A binder for this site on an XRE family transcriptional regulator from Campylobacterales has to deal with charged and nonpolar groups lying side by side. Acidic side chains sit among leucines, a histidine and a proline, on helices and adjoining loops. Covering the nonpolar patches also takes water from the nearby charges, which then need other partners.

Target sequence: MSKEEHPDVKAYYDALTEHIKQLRKDRGISQLKLANILGHNSTSFIARIELRQNKANYNLAHLVVLAKEWGIDVKELLPSS

Starting nanobody: QVQLVESGGGLVRPGGSLRLSCAASGSISSLFSVGWYRQAPGKQRELVARILSGGSTYYADSVKGRFTISRDNAKNAVYLQMNSLKPEDTAVYYCNARSFSGGYSQYWGQGTQVTVSS

The predicted pose of the binder on its target:
Amino acid sequence: MSKEEHPDVKAYYDALTEHIKQLRKDRGISQLKLANILGHNSTSFIARIELRQNKANYNLAHLVVLAKEWGIDVKELLPSS
Amino acid sequence: QVQLVESGGGLVRPGGSLRLSCAASGSISSLFSVGWYRQAPGKQRELVARILSGGSTYYADSVKGRFTISRDNAKNAVYLQMNSLKPEDTAVYYCNARSFSGGYSQYWGQGTQVTVSS
Repeated sequence: MSKEEHPDVKAYYDALTEHIKQLRKDRGISQLKLANILGHNSTSFIARIELRQNKANYNLAHLVVLAKEWGIDVKELLPSS
Repeated sequence: QVQLVESGGGLVRPGGSLRLSCAASGSISSLFSVGWYRQAPGKQRELVARILSGGSTYYADSVKGRFTISRDNAKNAVYLQMNSLKPEDTAVYYCNARSFSGGYSQYWGQGTQVTVSS
């Protein structure tokens, strides 16, 4: 999990995690419920990601599950300029 | 920077319709998400509808089937068509935009009043 991040990678993951946080809030979903959707039983899994604690982020499998759960294209979860 | 201007609010009787517009100063194509929020007096601001860059939409349960959000990239605008309006839809409606340009950013308009009353 913790590695030195290239500045562009850090910026991308910061934007990705913030985007997904806002989509979660749009849907009124708690951190615990999002953790459960992703197969975890603890709020701390999502809380660390949303704080980018120790460079925590979502992996591709998480994005596939979220896209299916929310009925959107996985590309709509990704930052774009 | 991005500036958002809402328009189309007004007074309407129950059962009526209004179309809200959100015009962006700057390229709307740099925005990955545009949404409408509303706030009634004494209440928290709430999401009404959101449209993502790929066209996917989300609606609050209270407005599903009555409101439609749409995007016109040629006109640099986002619309909220509000049909079958009820007194409980009375609120100030705000346009919100989210952008990845220069990192994650949000922009808010000044709001437009919608009043549904006999």

A structure prediction model supplies every structure and binding outcome here, and none has been measured. Residues are numbered sequentially along each chain, without an antibody numbering scheme. All changes are in the binder. Each round is compared with the reference, the best design so far, which is replaced only when a variant is predicted to bind better.

## Round 1: F100L

F100, in the binder's CDR3, rests against target A15, H19, P79 and S80. Changing it to leucine is predicted to impair binding. The variant cannot be placed reliably on the target, so its contacts are unknown. The starting interface may depend on the ring's broad reach.

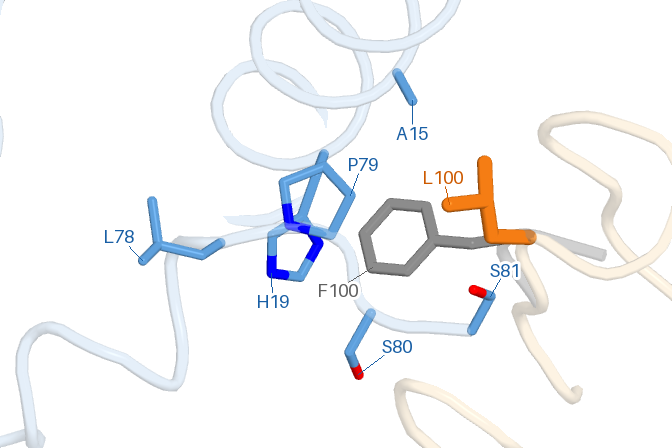
F100L beside target A15, H19, P79 and S80, with the old side chain gray, the new one orange and target residues blue. These views use one predicted model apiece and draw its polar contacts as dashes; a bond that most other predictions lack is treated as absent in the text.

## Round 2: Y58T

Y58 in CDR2 lies against target D26 and R27. A threonine here is predicted to impair binding severely. No dependable binding arrangement emerges, perhaps because a short, polar side chain offers too little nonpolar surface.

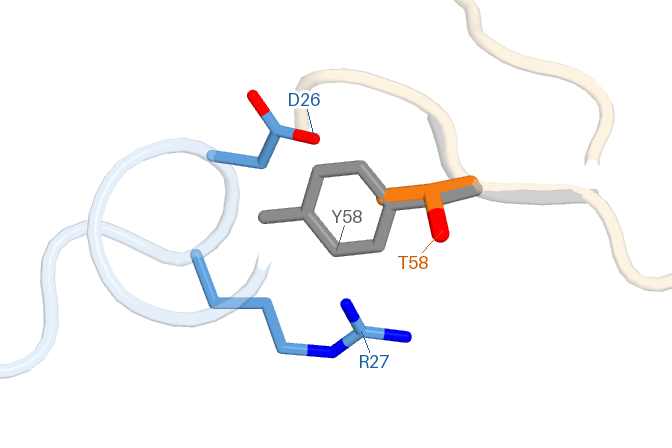
Y58T near target D26 and R27, with the variant laid onto the reference pose.

## Round 3: S56D

S56 in CDR2 touches target I72 and hydrogen bonds to E76 through both backbone and side chain. With aspartate, the prediction is of greatly impaired binding. The pose becomes uncertain. A carboxylate cannot donate the hydroxyl's hydrogen bond and would probably repel the target's E76.

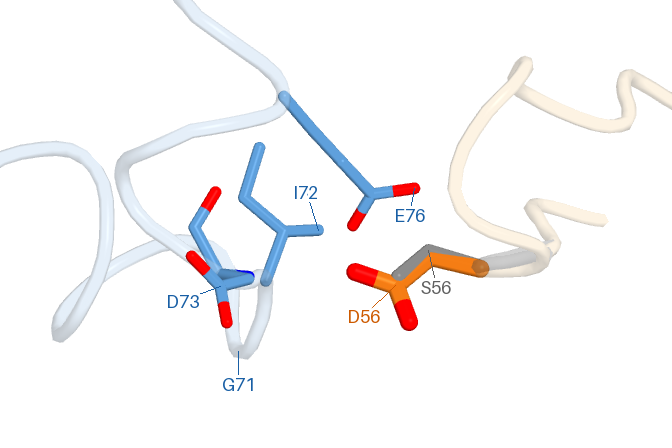
S56D near target I72, D73 and E76, with the variant laid onto the reference pose.

## Round 4: R50Y

R50 in CDR2 forms a salt bridge with target D26. Tyrosine in its place is predicted to impair binding. The ring meets target L23 and D26, but this packing apparently does not repay the lost charge pairing. The starting design remains the reference.

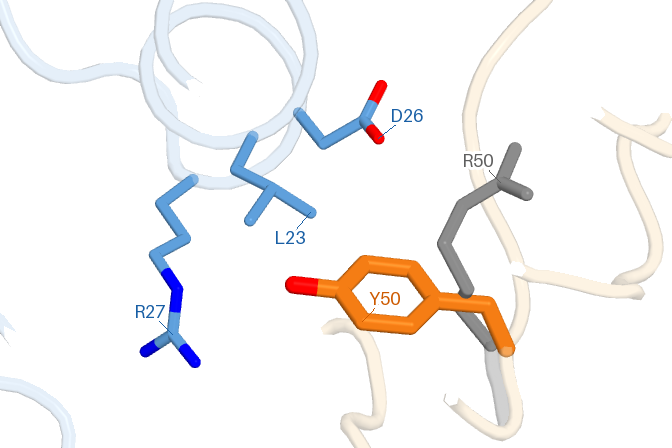
R50Y beside target L23, D26 and R27.

## Round 5: F32K+L52F+S101R

F32 in CDR1 touches target H19, L52 in CDR2 touches target E76, and S101 in CDR3 has no steady partner. Together the changes are predicted to improve binding, and all are carried forward.

K32 keeps contact with the target's H19, reaches E76 and hydrogen bonds to the backbone of K75 and L78. F52 spans target L23 and E76, binder S56 adds packing against E76, and R101 makes no lasting contact. An amine suits backbone carbonyls and a ring suits leucine, but this round cannot divide the credit.

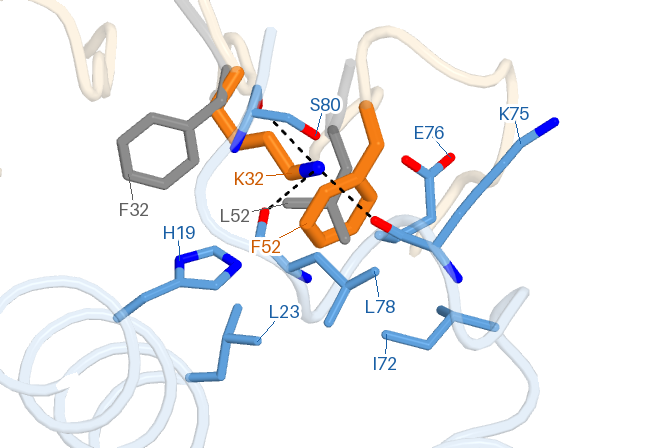
F32K and L52F among target H19, L23, K75, E76 and L78.

## Round 6: F100L

In the new reference, F100 still touches target A15, H19, P79 and S80. This time leucine is predicted to improve binding, and it is kept. L100 contacts only target H19 and P79, so added contact does not explain the gain. Possibly the round 5 changes hold the binder well enough that a compact side chain becomes the better fit.

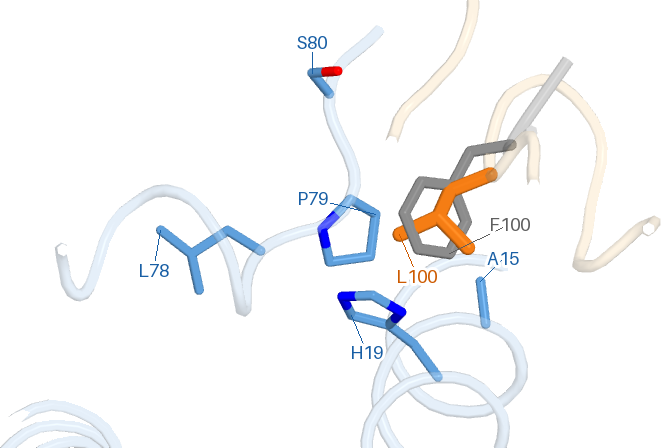
F100L near target A15, H19, P79 and S80.

## Round 7: Q106Y

Q106 in CDR3 only grazes target Q22. The change to tyrosine is predicted to impair binding sharply. Y106 finds no steady partner, and binder S56 loses a hydrogen bond that the reference makes to the backbone of target D73. These differences do not readily explain so large an effect.

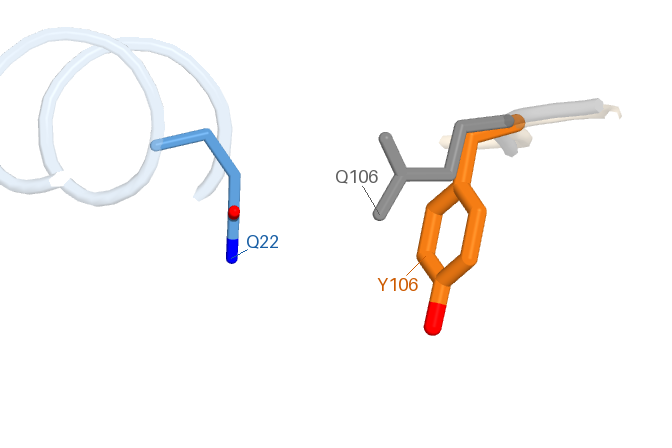
Q106Y near target Q22.

## Round 8: G54L

G54 in CDR2 hydrogen bonds through its backbone to target E76. Leucine leaves predicted binding essentially unchanged and is not adopted. The backbone bond survives, L54 lies against target K75 and E76, and binder S53 gains a bond to E76. There seems to be room for a side chain, though the extra contacts bring no evident benefit.

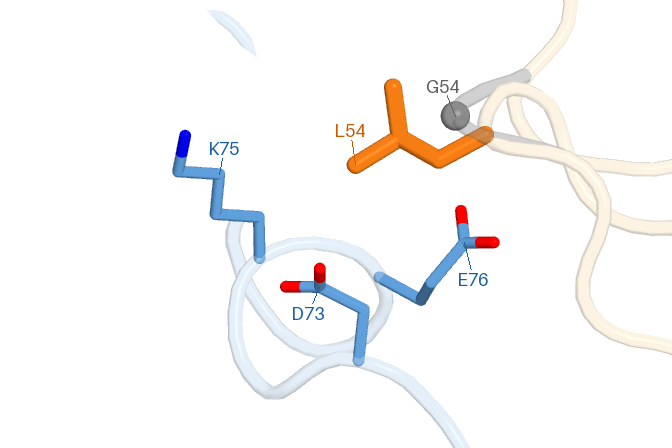
G54L beside target D73, K75 and E76.

## Round 9: Y58I

Y58 now leans on target R27 alone. Isoleucine is predicted to improve binding and joins the reference. I58 just brushes target W70 and I72, while the binder's framework residue Y37 gains packing against target D26. A compact nonpolar side chain may let its neighbours settle closer. Threonine is also branched, but it is smaller and more polar, and was tried in a different background.

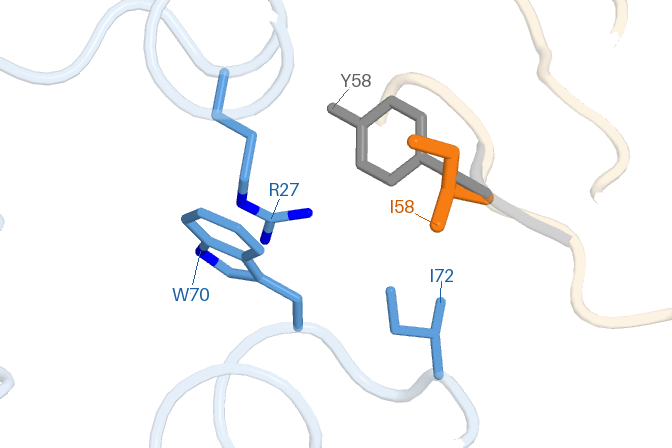
Y58I near target R27, W70 and I72.

## Round 10: F52V

In this reference, F52 covers target L23, I72 and E76. Valine is predicted to impair binding heavily. V52 reaches only E76, binder K32 loses its contacts with that residue, and binder Y37 loses its packing against target D26. New contacts from binder S53, I58 and R98 do not compensate. Valine is probably too short to fill the space beside target L23 and I72.

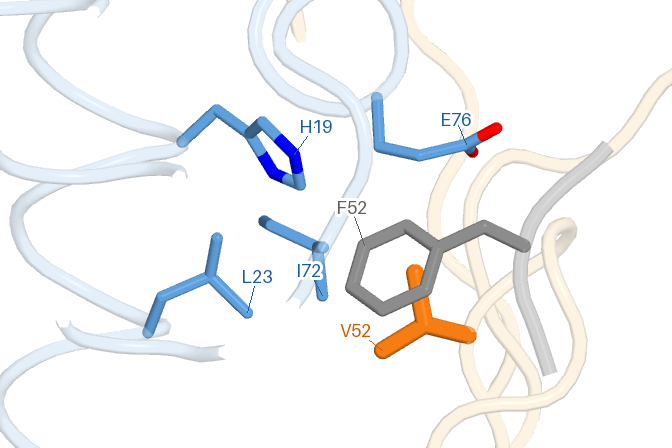
F52V among target H19, L23, I72 and E76.

## Round 11: F52Y+L100H+Y104K

F52 sits against target L23, I72 and E76, and L100 against H19 and P79. Y104 in CDR3 lies along target E18, H19 and Q22. The combination is predicted to impair binding greatly.

The binder shifts position. Y52 keeps target L23 and hydrogen bonds to D26, H100 touches S80, and K104 has no stable contact. Binder K32 also loses its hold on target K75 and E76. Making these nonpolar surfaces more polar may be the cause, but no single change can be blamed.

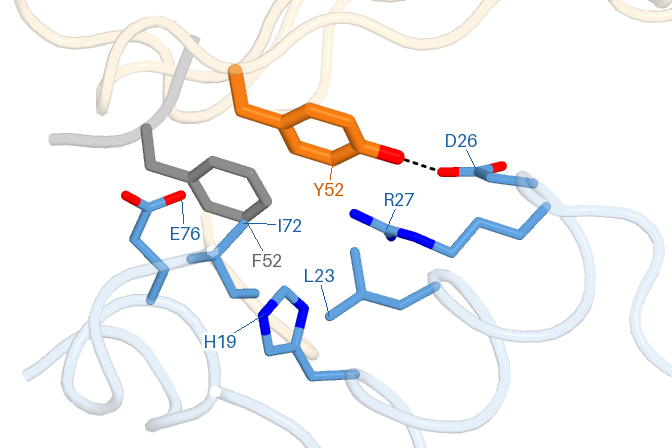
F52Y among target H19, L23, D26, I72 and E76.

## Round 12: F52Q

Glutamine replaces the F52 ring that spans target L23, I72 and E76. The predicted result is badly impaired binding. Q52 only skims L23 and E76, binder Y37 lets go of target D26, and binder K32 loses its bond to the backbone of target E76, although some contacts appear elsewhere. Together with valine, this suggests the position needs both bulk and nonpolar character.

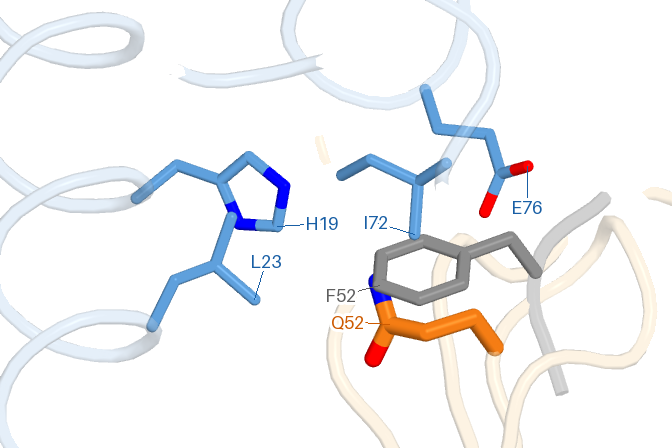
F52Q near target H19, L23, I72 and E76.

## Round 13: I58F

I58 makes only glancing contact with target W70 and I72. Phenylalanine is predicted to impair binding. Like the earlier tyrosine, it leans on target R27. Meanwhile binder K32 loses its bond to the backbone of target E76, and binder Y37 and F52 lose packing against target D26 and I72, respectively. A ring here seems to hinder its neighbours even without a hydroxyl.

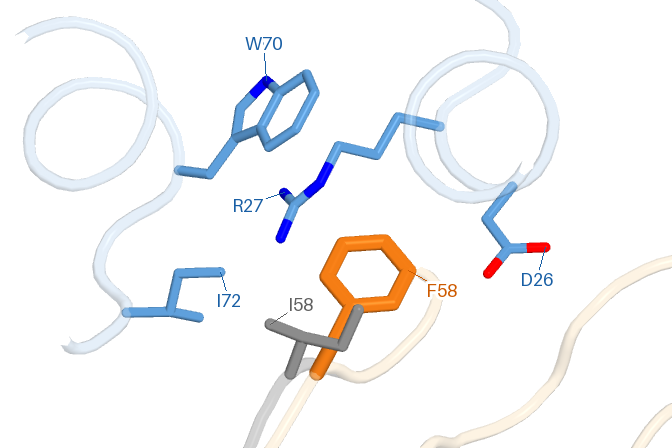
I58F near target D26, R27, W70 and I72.

## Round 14: L100E

L100 rests on target H19 and P79. Changing it to glutamate is predicted to impair binding. E100 keeps P79 and hydrogen bonds to the backbone and side chain of target S80, but leaves H19, which binder K32 and F52 now touch. K32 also loses its bond to target K75 and its packing against E76. The new bonds may not cover the cost of drawing a carboxylate out of water.

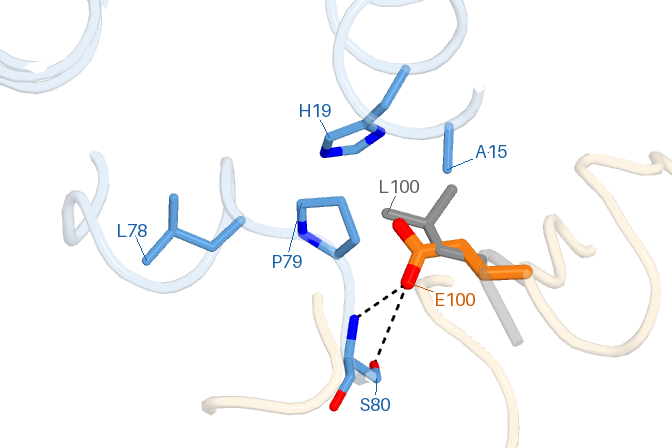
L100E near target H19, P79 and S80.

## Round 15: K32S+R50Y+Y104N

K32 bonds to the backbone of target K75, E76 and L78, R50 pairs with target D26, and Y104 covers target E18, H19 and Q22. Replacing them together is predicted to impair binding severely. No trustworthy pose results, plausibly because separate anchors go at once. R50Y was unfavorable alone in round 4, but the share of each change here is unknown.

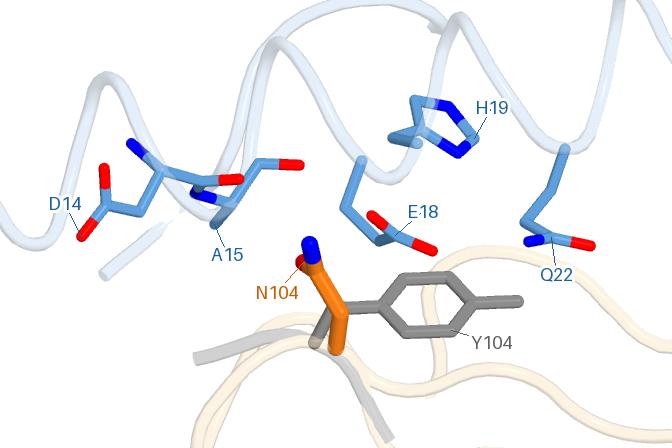
Y104N near target E18, H19 and Q22, with the variant laid onto the reference pose.

## Round 16: F52R+G55D+S56H

These CDR2 residues all meet target E76: F52 by packing, and G55 and S56 through hydrogen bonds. F52 also touches target L23 and I72, and S56 touches I72 and bonds to the backbone of D73. The set is predicted to impair binding by a wide margin. The binder's placement is unresolved. Crowding and an acid near target E76 are possible causes that cannot be separated.

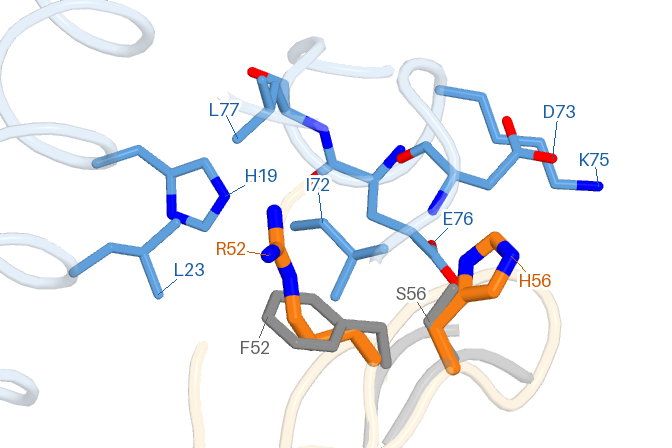
F52R and S56H near target L23, I72, D73 and E76, with the variant laid onto the reference pose.

## Round 17: R101K

R101 has no steady contact with the target. With lysine, predicted binding stays about level, and arginine is retained. K101 likewise finds no partner. Since both are positive, the round does not show whether charge matters here.

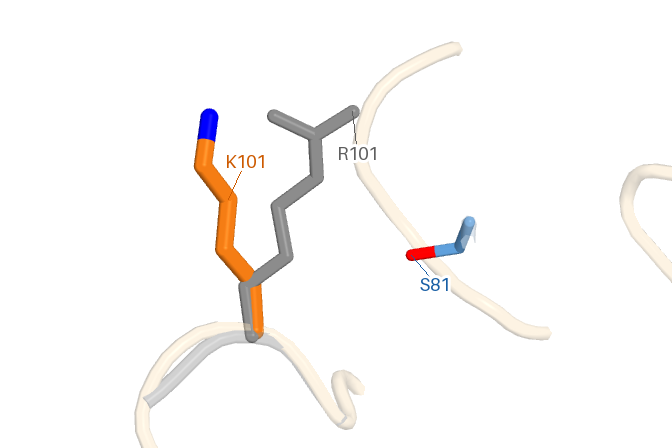
R101K near target S81.

## Round 18: S56K

S56 nestles against target I72 and E76, bonding to E76 and to the backbone of D73. Lysine is predicted to impair binding. K56 touches all these residues but makes none of serine's hydrogen bonds, and binder K32 and G55 lose their bonds to E76. A short, well-placed donor seems to matter more here than opposite charge.

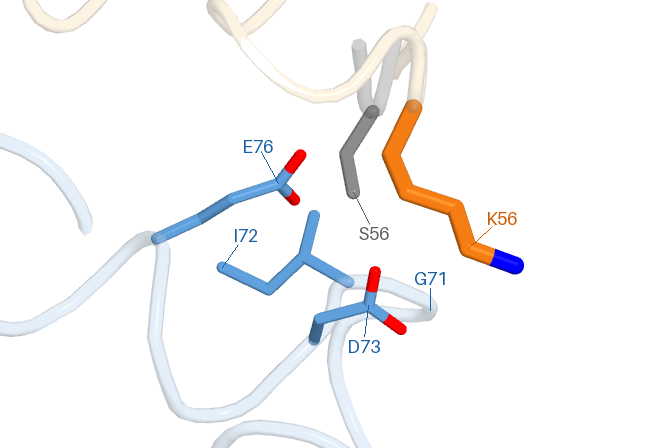
S56K beside target I72, D73 and E76.

## Round 19: S56Y

Tyrosine replaces the same serine, tucked against target I72 and bonded to D73 and E76. This is predicted to impair binding drastically, and the model finds no convincing pose. Tyrosine keeps a hydroxyl but probably holds it too far from the backbone, on a ring too large for the space.

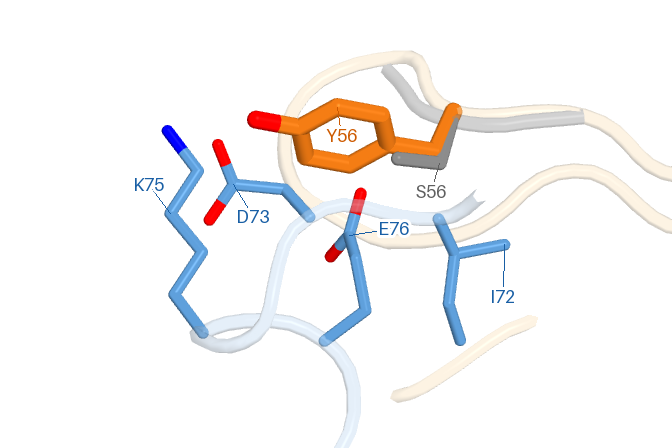
S56Y near target I72, D73 and E76, with the variant laid onto the reference pose.

## The resulting design

The best design is the reference from round 9, carrying F32K+L52F+Y58I+F100L+S101R. It is predicted to bind far better than the starting nanobody, and its interface is modelled with confidence.

Final sequence: QVQLVESGGGLVRPGGSLRLSCAASGSISSLKSVGWYRQAPGKQRELVARIFSGGSTIYADSVKGRFTISRDNAKNAVYLQMNSLKPEDTAVYYCNARSLRGGYSQYWGQGTQVTVSS

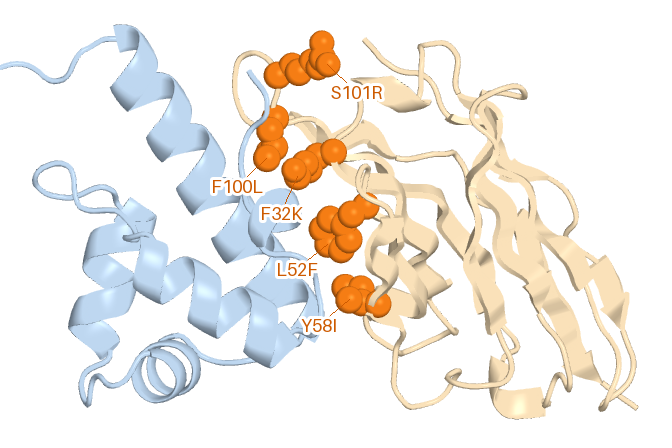
The final complex, with the target pale blue, the binder pale orange and side chains that differ from the start as orange spheres.

## What this target wants

The predictions favor a binder that satisfies the target's D26 and E76. D26 takes salt bridges from binder R50 and R98, a hydrogen bond from Y37 and packing from L47, though of these only R50 was varied. E76 takes hydrogen bonds from the CDR2 backbone at positions 54 to 56 and from the S56 hydroxyl, and serine outperforms every replacement tried. Binder K32 bonds to the target backbone at K75, E76 and L78, and several unfavorable changes loosen it, although it was never changed alone.

Between these anchors, the predictions favor phenylalanine at binder position 52, covering target L23 and I72. Compact nonpolar residues suit positions 58 and 100, with isoleucine and leucine preferred once the round 5 changes are present. Binder Y104 covers target E18, H19 and Q22, but its separate worth is untested. Position 54 tolerates leucine, and 101 accepts either arginine or lysine.

The predictions argue against small or polar residues at binder position 52, bulk or charge at 56, threonine or a ring at 58, an acid at 100, and tyrosine at 50 or 106. Extra contacts alone are a poor guide, and as F100L shows, a change that is unfavorable in one background can be worth trying again in another.